Q: The target is a LytTR family transcriptional regulator from Spirosoma, with this sequence: MYMKKNLPKKQGIKHFEPHSVLYLTGDANYSRIHLLNGKVFLSSYNLKWFAQKWPSFLRLHKQALVNPAYVHHLSVAPTLQSASYVVMQDQVQLPISRRRVSGIVYHFRQV

The starting binder is a nanobody: EVQLVESGGGLVQAGGSLRLSCVASGINIEDRIMAWYRQPPGNERDWVATIYKEIILYADSVKGRFTVSRDNAKNTLYLQMNSLEPEDTATYYCWDLRTKIWGQGTLVTVSS

In silico complex, binder last:
Amino acid sequence: MYMKKNLPKKQGIKHFEPHSVLYLTGDANYSRIHLLNGKVFLSSYNLKWFAQKWPSFLRLHKQALVNPAYVHHLSVAPTLQSASYVVMQDQVQLPISRRRVSGIVYHFRQV
Amino acid sequence: EVQLVESGGGLVQAGGSLRLSCVASGINIEDRIMAWYRQPPGNERDWVATIYKEIILYADSVKGRFTVSRDNAKNTLYLQMNSLEPEDTATYYCWDLRTKIWGQGTLVTVSS
């Protein structure tokens, strides 16, 4: 849990090139932008806005949007009883909502 | 065992150039997000540059003066530093994003 005075400084979208972004996570009305240099910035734009601005990014669930260029691999659940994950190049594992799994798998087959 | 070994640091006059090397073992740098950081005396480590495949990112303070490259056959990451300034004085580290392993660092001192 973050205290207000300890939140990352907000920055506008114009300061971030998409190729510098590893992934984004959502937090109520804000997005956290996780950069390749390890820094995290807070934006007042939500994930839907970023998904429209960077259409090549993949929505994993309502709170996660990833740059597919930096995906290490997929961990696709063998059954519906297990969660599927995207494993990013920094080894962070981000869950994929059940309804989005097939679309994510299809995307990585085409590349 | 993963190791990153930096070398090439030394004393240089302002305006001079140095090339740093980072030899990696235990990992293959070709498909990795790798970075250079530096730690000025008495300060925290600052990001300098990141490389992944064809993507190279630089801190604003070094753009146009520093160049990152790699030699995949030698498993070595390079940092070419030109037009050095006293503010570039620091211990320089290479870093692997996946393992979060640091090298031992190499000291660069830029005299005025």

How does it sit on the target?

A: All structures and outcomes here are computed predictions, untested by experiment. Residues are numbered sequentially along each chain, not by an antibody scheme.

The binder's Ile33 in CDR1 and Thr50, Tyr52 and Ile55 in CDR2 cover a target patch formed by Leu36, Tyr70 and Gln89. Binder Leu57 lies against target His19 and Ser20, while framework residues Tyr37 and Trp47 meet target Asn37. In CDR3, Leu97 rests on target Asp90, and Arg98 hydrogen-bonds to target His72 and Gln89 and, through its backbone, Gln91. This design is the first reference, the best so far, on which mutations are made.

Q: What do I33M and L57D do in the first round?

A: They are predicted to be strongly deleterious. Two branched hydrophobic side chains at the interface give way to a flexible methionine and a charged aspartate, and no reliable binding pose emerges. Burying a charge beside target His19 and Ser20 may be costly, but either mutation could be responsible.

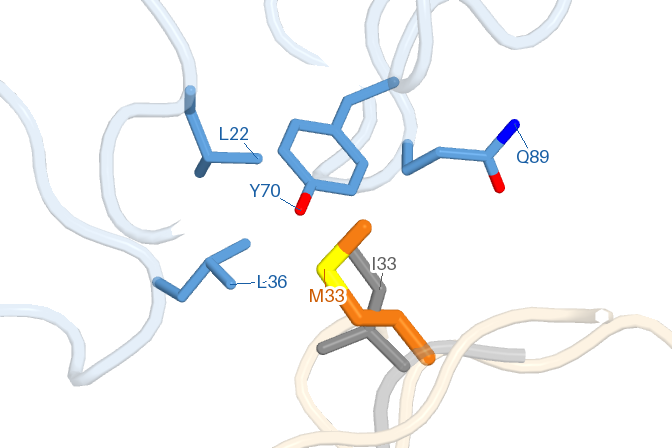
Binder mutation I33M, with the old side chain gray, the new one orange, and target Leu22, Leu36, Tyr70 and Gln89 blue. The close-ups each come from a single predicted structure, whose polar contacts are dashed; some don't hold up in repeat predictions, and the text doesn't count them.

Q: What about R98N in CDR3?

A: The calculation disfavors it, and the binder's placement becomes uncertain. Asparagine can form hydrogen bonds, but probably lacks the reach that lets arginine span target His72, Gln89 and Gln91.

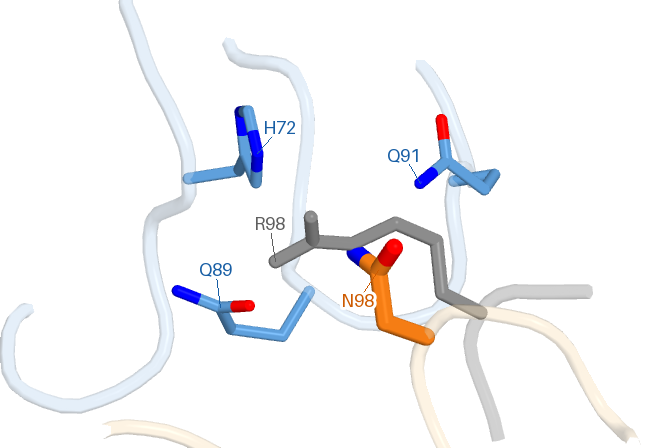
R98N beside target His72, Gln89 and Gln91.

Q: And I55G with L97W?

A: This pair is predicted to diminish binding greatly, leaving no dependable pose. Glycine removes the side chain that meets target Tyr70, while tryptophan may be too bulky beside target Asp90. Their effects cannot be separated.

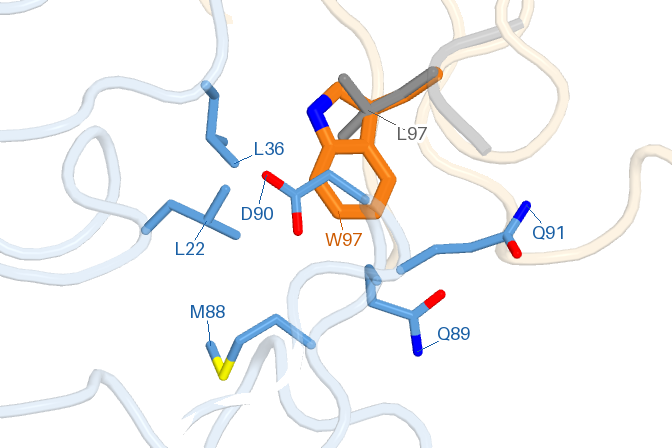
L97W overlaid on the reference pose, with target Leu22, Leu36, Met88, Gln89, Asp90 and Gln91.

Q: How do I55V and L97T fare?

A: They are predicted to be beneficial, and both enter the reference. Binder Val55 only grazes target His19, Leu36 and Tyr70, and binder Leu57 loses its contact with target His19. Thr97 keeps leucine's contact with target Asp90. A small polar side chain plausibly suits that acidic neighbor better, though neither mutation is tested alone.

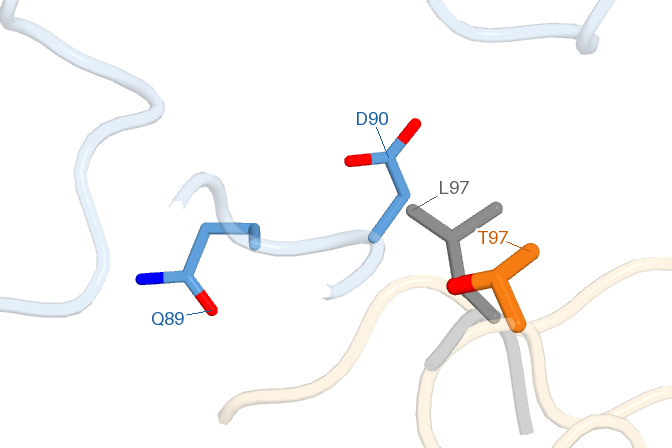
L97T beside target Gln89 and Asp90.

Q: What happens with L57F and R98K?

A: Together they are predicted to destabilize the complex. The binder sits differently, with Phe57 against target His19, Ala69 and Tyr70, whereas leucine meets Ser20 and Leu36. Binder Lys98 loses arginine's hydrogen bond to target Gln89 and only brushes Gln91, which may outweigh anything the ring adds.

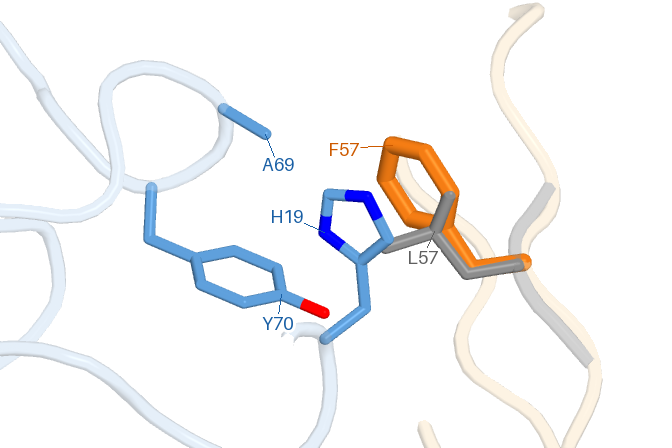
L57F with target His19, Ala69 and Tyr70, the old binder overlaid on the new pose.

Q: And D31N with I33V, both in CDR1?

A: The pair is disfavored. In an altered pose, binder Asn31 loses aspartate's faint contact with target Gln89. The shorter Val33 keeps target Gln89 but trades Leu36 for Tyr70, perhaps covering the hydrophobic patch less well.

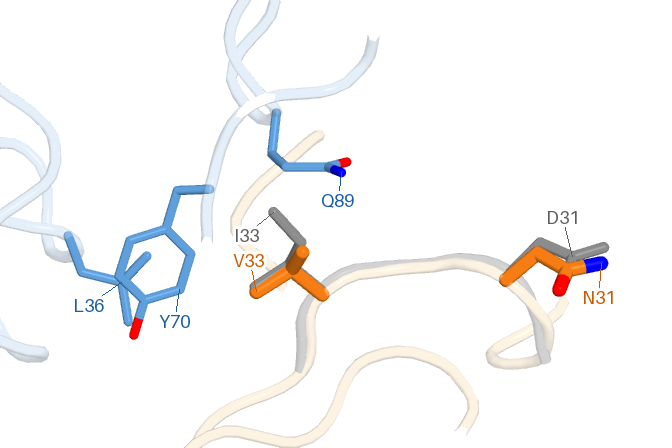
I33V and D31N with target Leu36, Tyr70 and Gln89, the old binder overlaid on the new pose.

Q: What comes of Y52F and L57D in CDR2?

A: A large loss of binding is predicted, with no trustworthy pose. Phenylalanine lacks the hydroxyl of Tyr52, a residue that hydrogen-bonds to target Gln89, and aspartate puts charge where leucine touches target Leu36. Both rounds containing L57D fare badly, but neither isolates it.

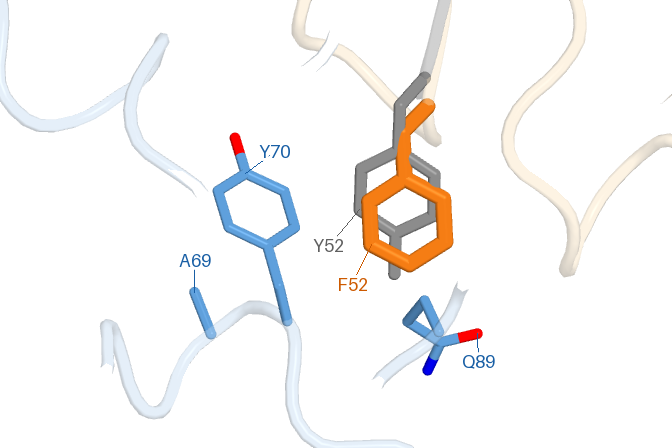
Y52F beside target Ala69, Tyr70 and Gln89.

Q: What does I33V do alone?

A: It is strongly disfavored, and the binder cannot be placed reliably. Valine is just one carbon smaller, suggesting that isoleucine's fit against target Leu36 and Gln89 matters. The contacts do not explain why the penalty is milder alongside D31N.

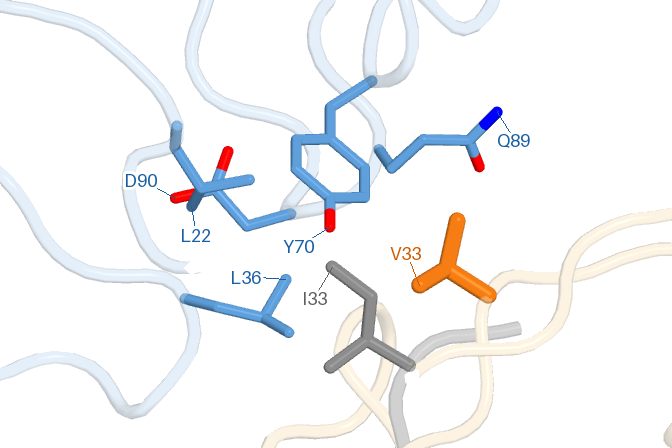
I33V among target Leu22, Leu36, Tyr70, Gln89 and Asp90.

Q: How about E54T with R98K?

A: The calculation finds them highly deleterious and settles on no clear pose. Glu54 in CDR2 has no lasting target contact, so suspicion falls on losing arginine's hold on target Gln89 and Gln91, although this round cannot establish that.

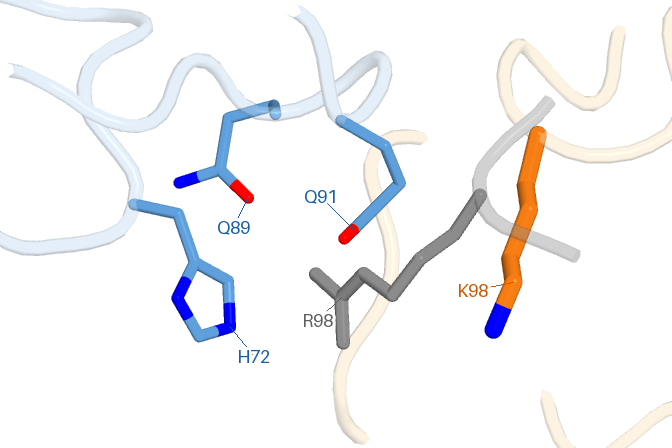
R98K beside target His72, Gln89 and Gln91.

Q: And T97S with R98S?

A: These are predicted to destabilize the complex severely, leaving its arrangement uncertain. Two serines keep CDR3 polar but probably offer too little surface to target Gln89, Asp90 and Gln91.

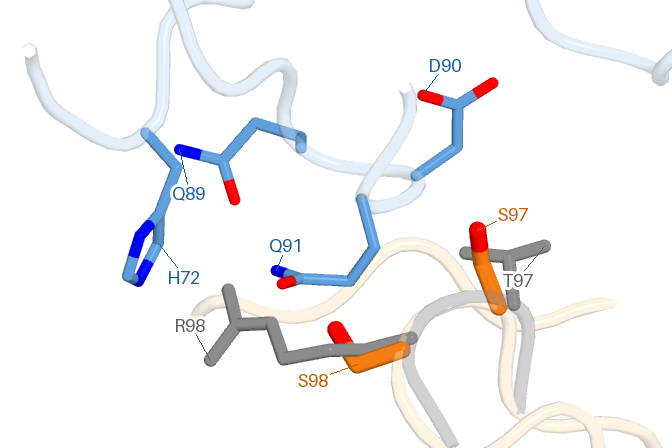
R98S and T97S overlaid on the reference pose, with target His72, Gln89, Asp90 and Gln91.

Q: What about R98K by itself?

A: It is predicted to diminish binding sharply, with no reliable pose. Lysine keeps the positive charge, so arginine's flat, hydrogen-bonding guanidinium group seems to be what suits target Gln89 and Gln91. This mutation could account for the result with E54T, while its penalty is smaller alongside L57F.

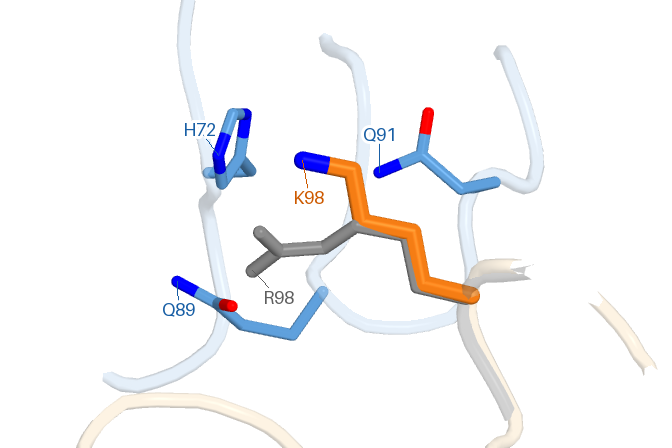
R98K overlaid on the reference pose, with target His72, Gln89 and Gln91.

Q: How does the round with Y52L and L57F go?

A: The pair is predicted to boost binding, and both join the reference. Binder Leu52 still touches target Gln89 but gives up tyrosine's hydrogen bond to it and the contact with target Tyr70. Binder Phe57 exchanges target Ser20 and Leu36 for His19, Ala69 and Tyr70.

As the pose shifts, binder Ile33 gains target Tyr70, binder Tyr37 settles against target Asn37, and binder Trp47 moves from Asn37 to target Glu17. A ring plausibly suits the target's histidine and tyrosine, but the credit belongs to the pair.

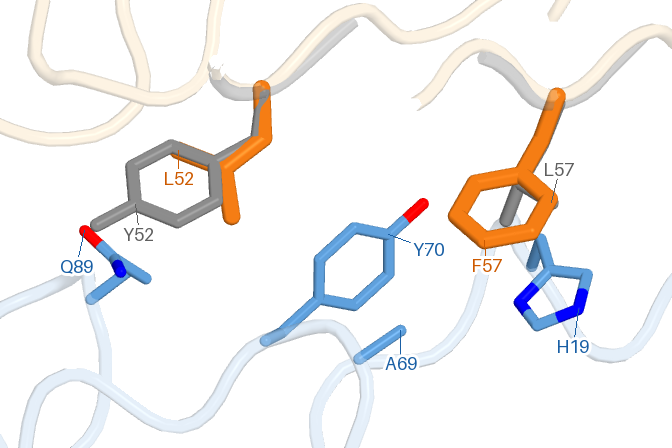
L57F and Y52L with target His19, Ala69, Tyr70 and Gln89, the old binder overlaid on the new pose.

Q: What follows from F57N and R98H?

A: They are heavily disfavored, and no convincing pose remains. Asparagine probably cannot replace the ring's broad contact with target His19, Ala69 and Tyr70, and histidine has less reach than arginine toward target Gln91.

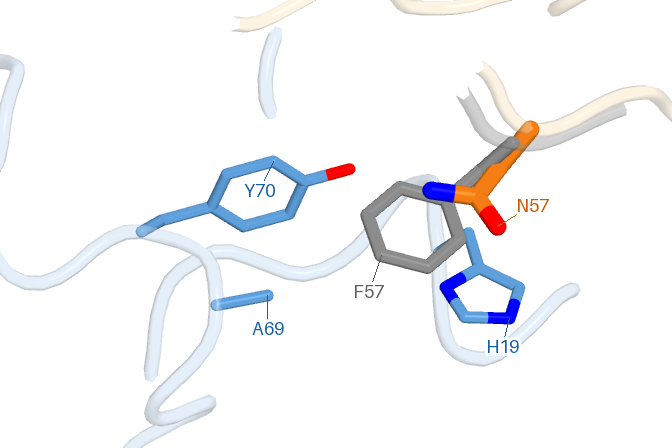
F57N beside target His19, Ala69 and Tyr70.

Q: And F57L with R98Q?

A: The prediction is again strongly deleterious, with the placement unresolved. Restoring leucine removes the ring beside target His19 and Tyr70, while glutamine removes the guanidinium from the residue lying along target Gln91. Either loss could matter.

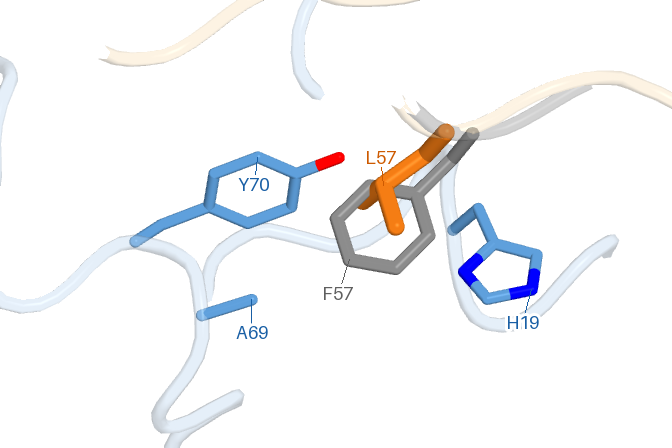
F57L beside target His19, Ala69 and Tyr70.

Q: What does T97G do?

A: It is predicted to destabilize the complex greatly, and yields no dependable pose. Glycine deletes the side chain resting on target Asp90 and may also loosen CDR3 next to Arg98.

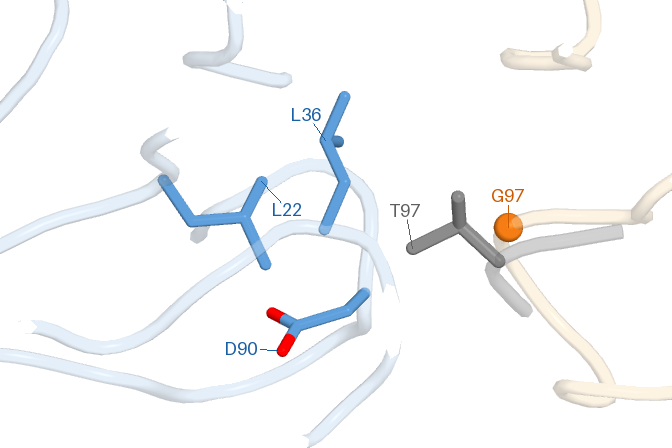
T97G overlaid on the reference pose, with target Leu22, Leu36 and Asp90.

Q: How about V55N?

A: The calculation favors it, and it becomes part of the reference. Neither valine nor asparagine touches the target consistently here, so contacts do not explain the gain. Asparagine may simply suit solvent exposure or the turn of CDR2.

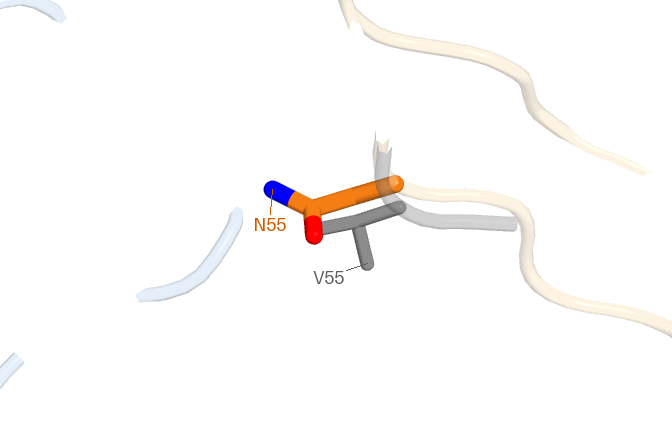
V55N, with no target residue near enough to be drawn.

Q: And A59V?

A: It is predicted to diminish binding. Valine in CDR2 presses against target Glu17, which alanine only skims. However, binder Asp60 loses its packing and backbone hydrogen bond with Glu17, and binder Arg98 loses target Gln91. The added bulk seems to gain a local contact at the expense of others.

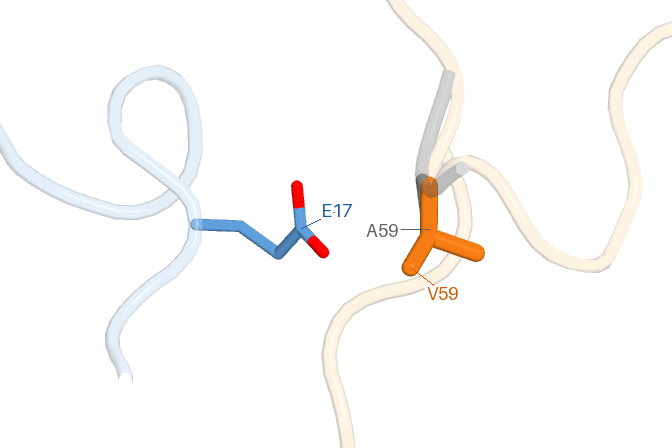
A59V beside target Glu17.

Q: Which design is best overall?

A: It is the reference carrying Y52L, I55N, L57F and L97T relative to the start: EVQLVESGGGLVQAGGSLRLSCVASGINIEDRIMAWYRQPPGNERDWVATILKENIFYADSVKGRFTVSRDNAKNTLYLQMNSLEPEDTATYYCWDTRTKIWGQGTLVTVSS

The calculation strongly favors it over the starting design, and its predicted interface is moderately confident.

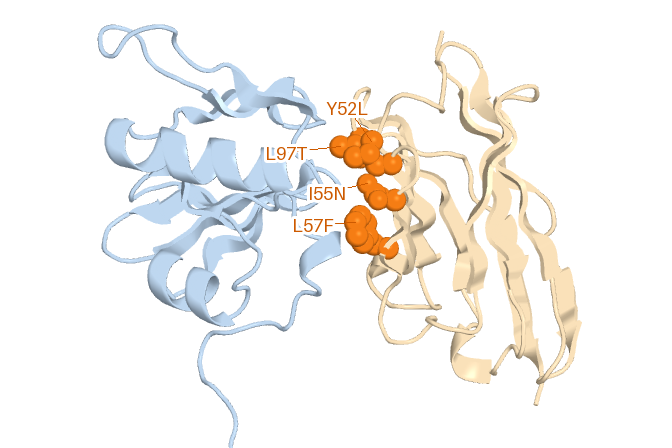
The whole final complex, with the target pale blue, the binder pale orange, and side chains that differ from the start as orange spheres.

Q: What does this target want from a binder?

A: The predictions favor hydrophobic cover for target Leu36, Tyr70 and Gln89, with isoleucine at binder position 33. They favor Leu52 and Phe57 as a pair, the leucine against target Gln89 and the ring against His19, Ala69 and Tyr70. In CDR3 they prefer a compact, polar Thr97 at target Asp90, and Arg98 at target Gln91 over every replacement tried. Binder position 55, off the final interface, does better as asparagine than valine.

Around these, binder Tyr37, Trp95 and Trp102 gather at target Asn37, binder Thr50 hydrogen-bonds to target Tyr70, and binder Trp47 and Asp60 meet target Glu17, though no round varies them.

The predictions disfavor valine at binder positions 33 and 59, glycine at 97 and even lysine at 98. Aspartate or asparagine at 57 and tryptophan at 97 also look unfavorable, though only on the evidence of paired mutations.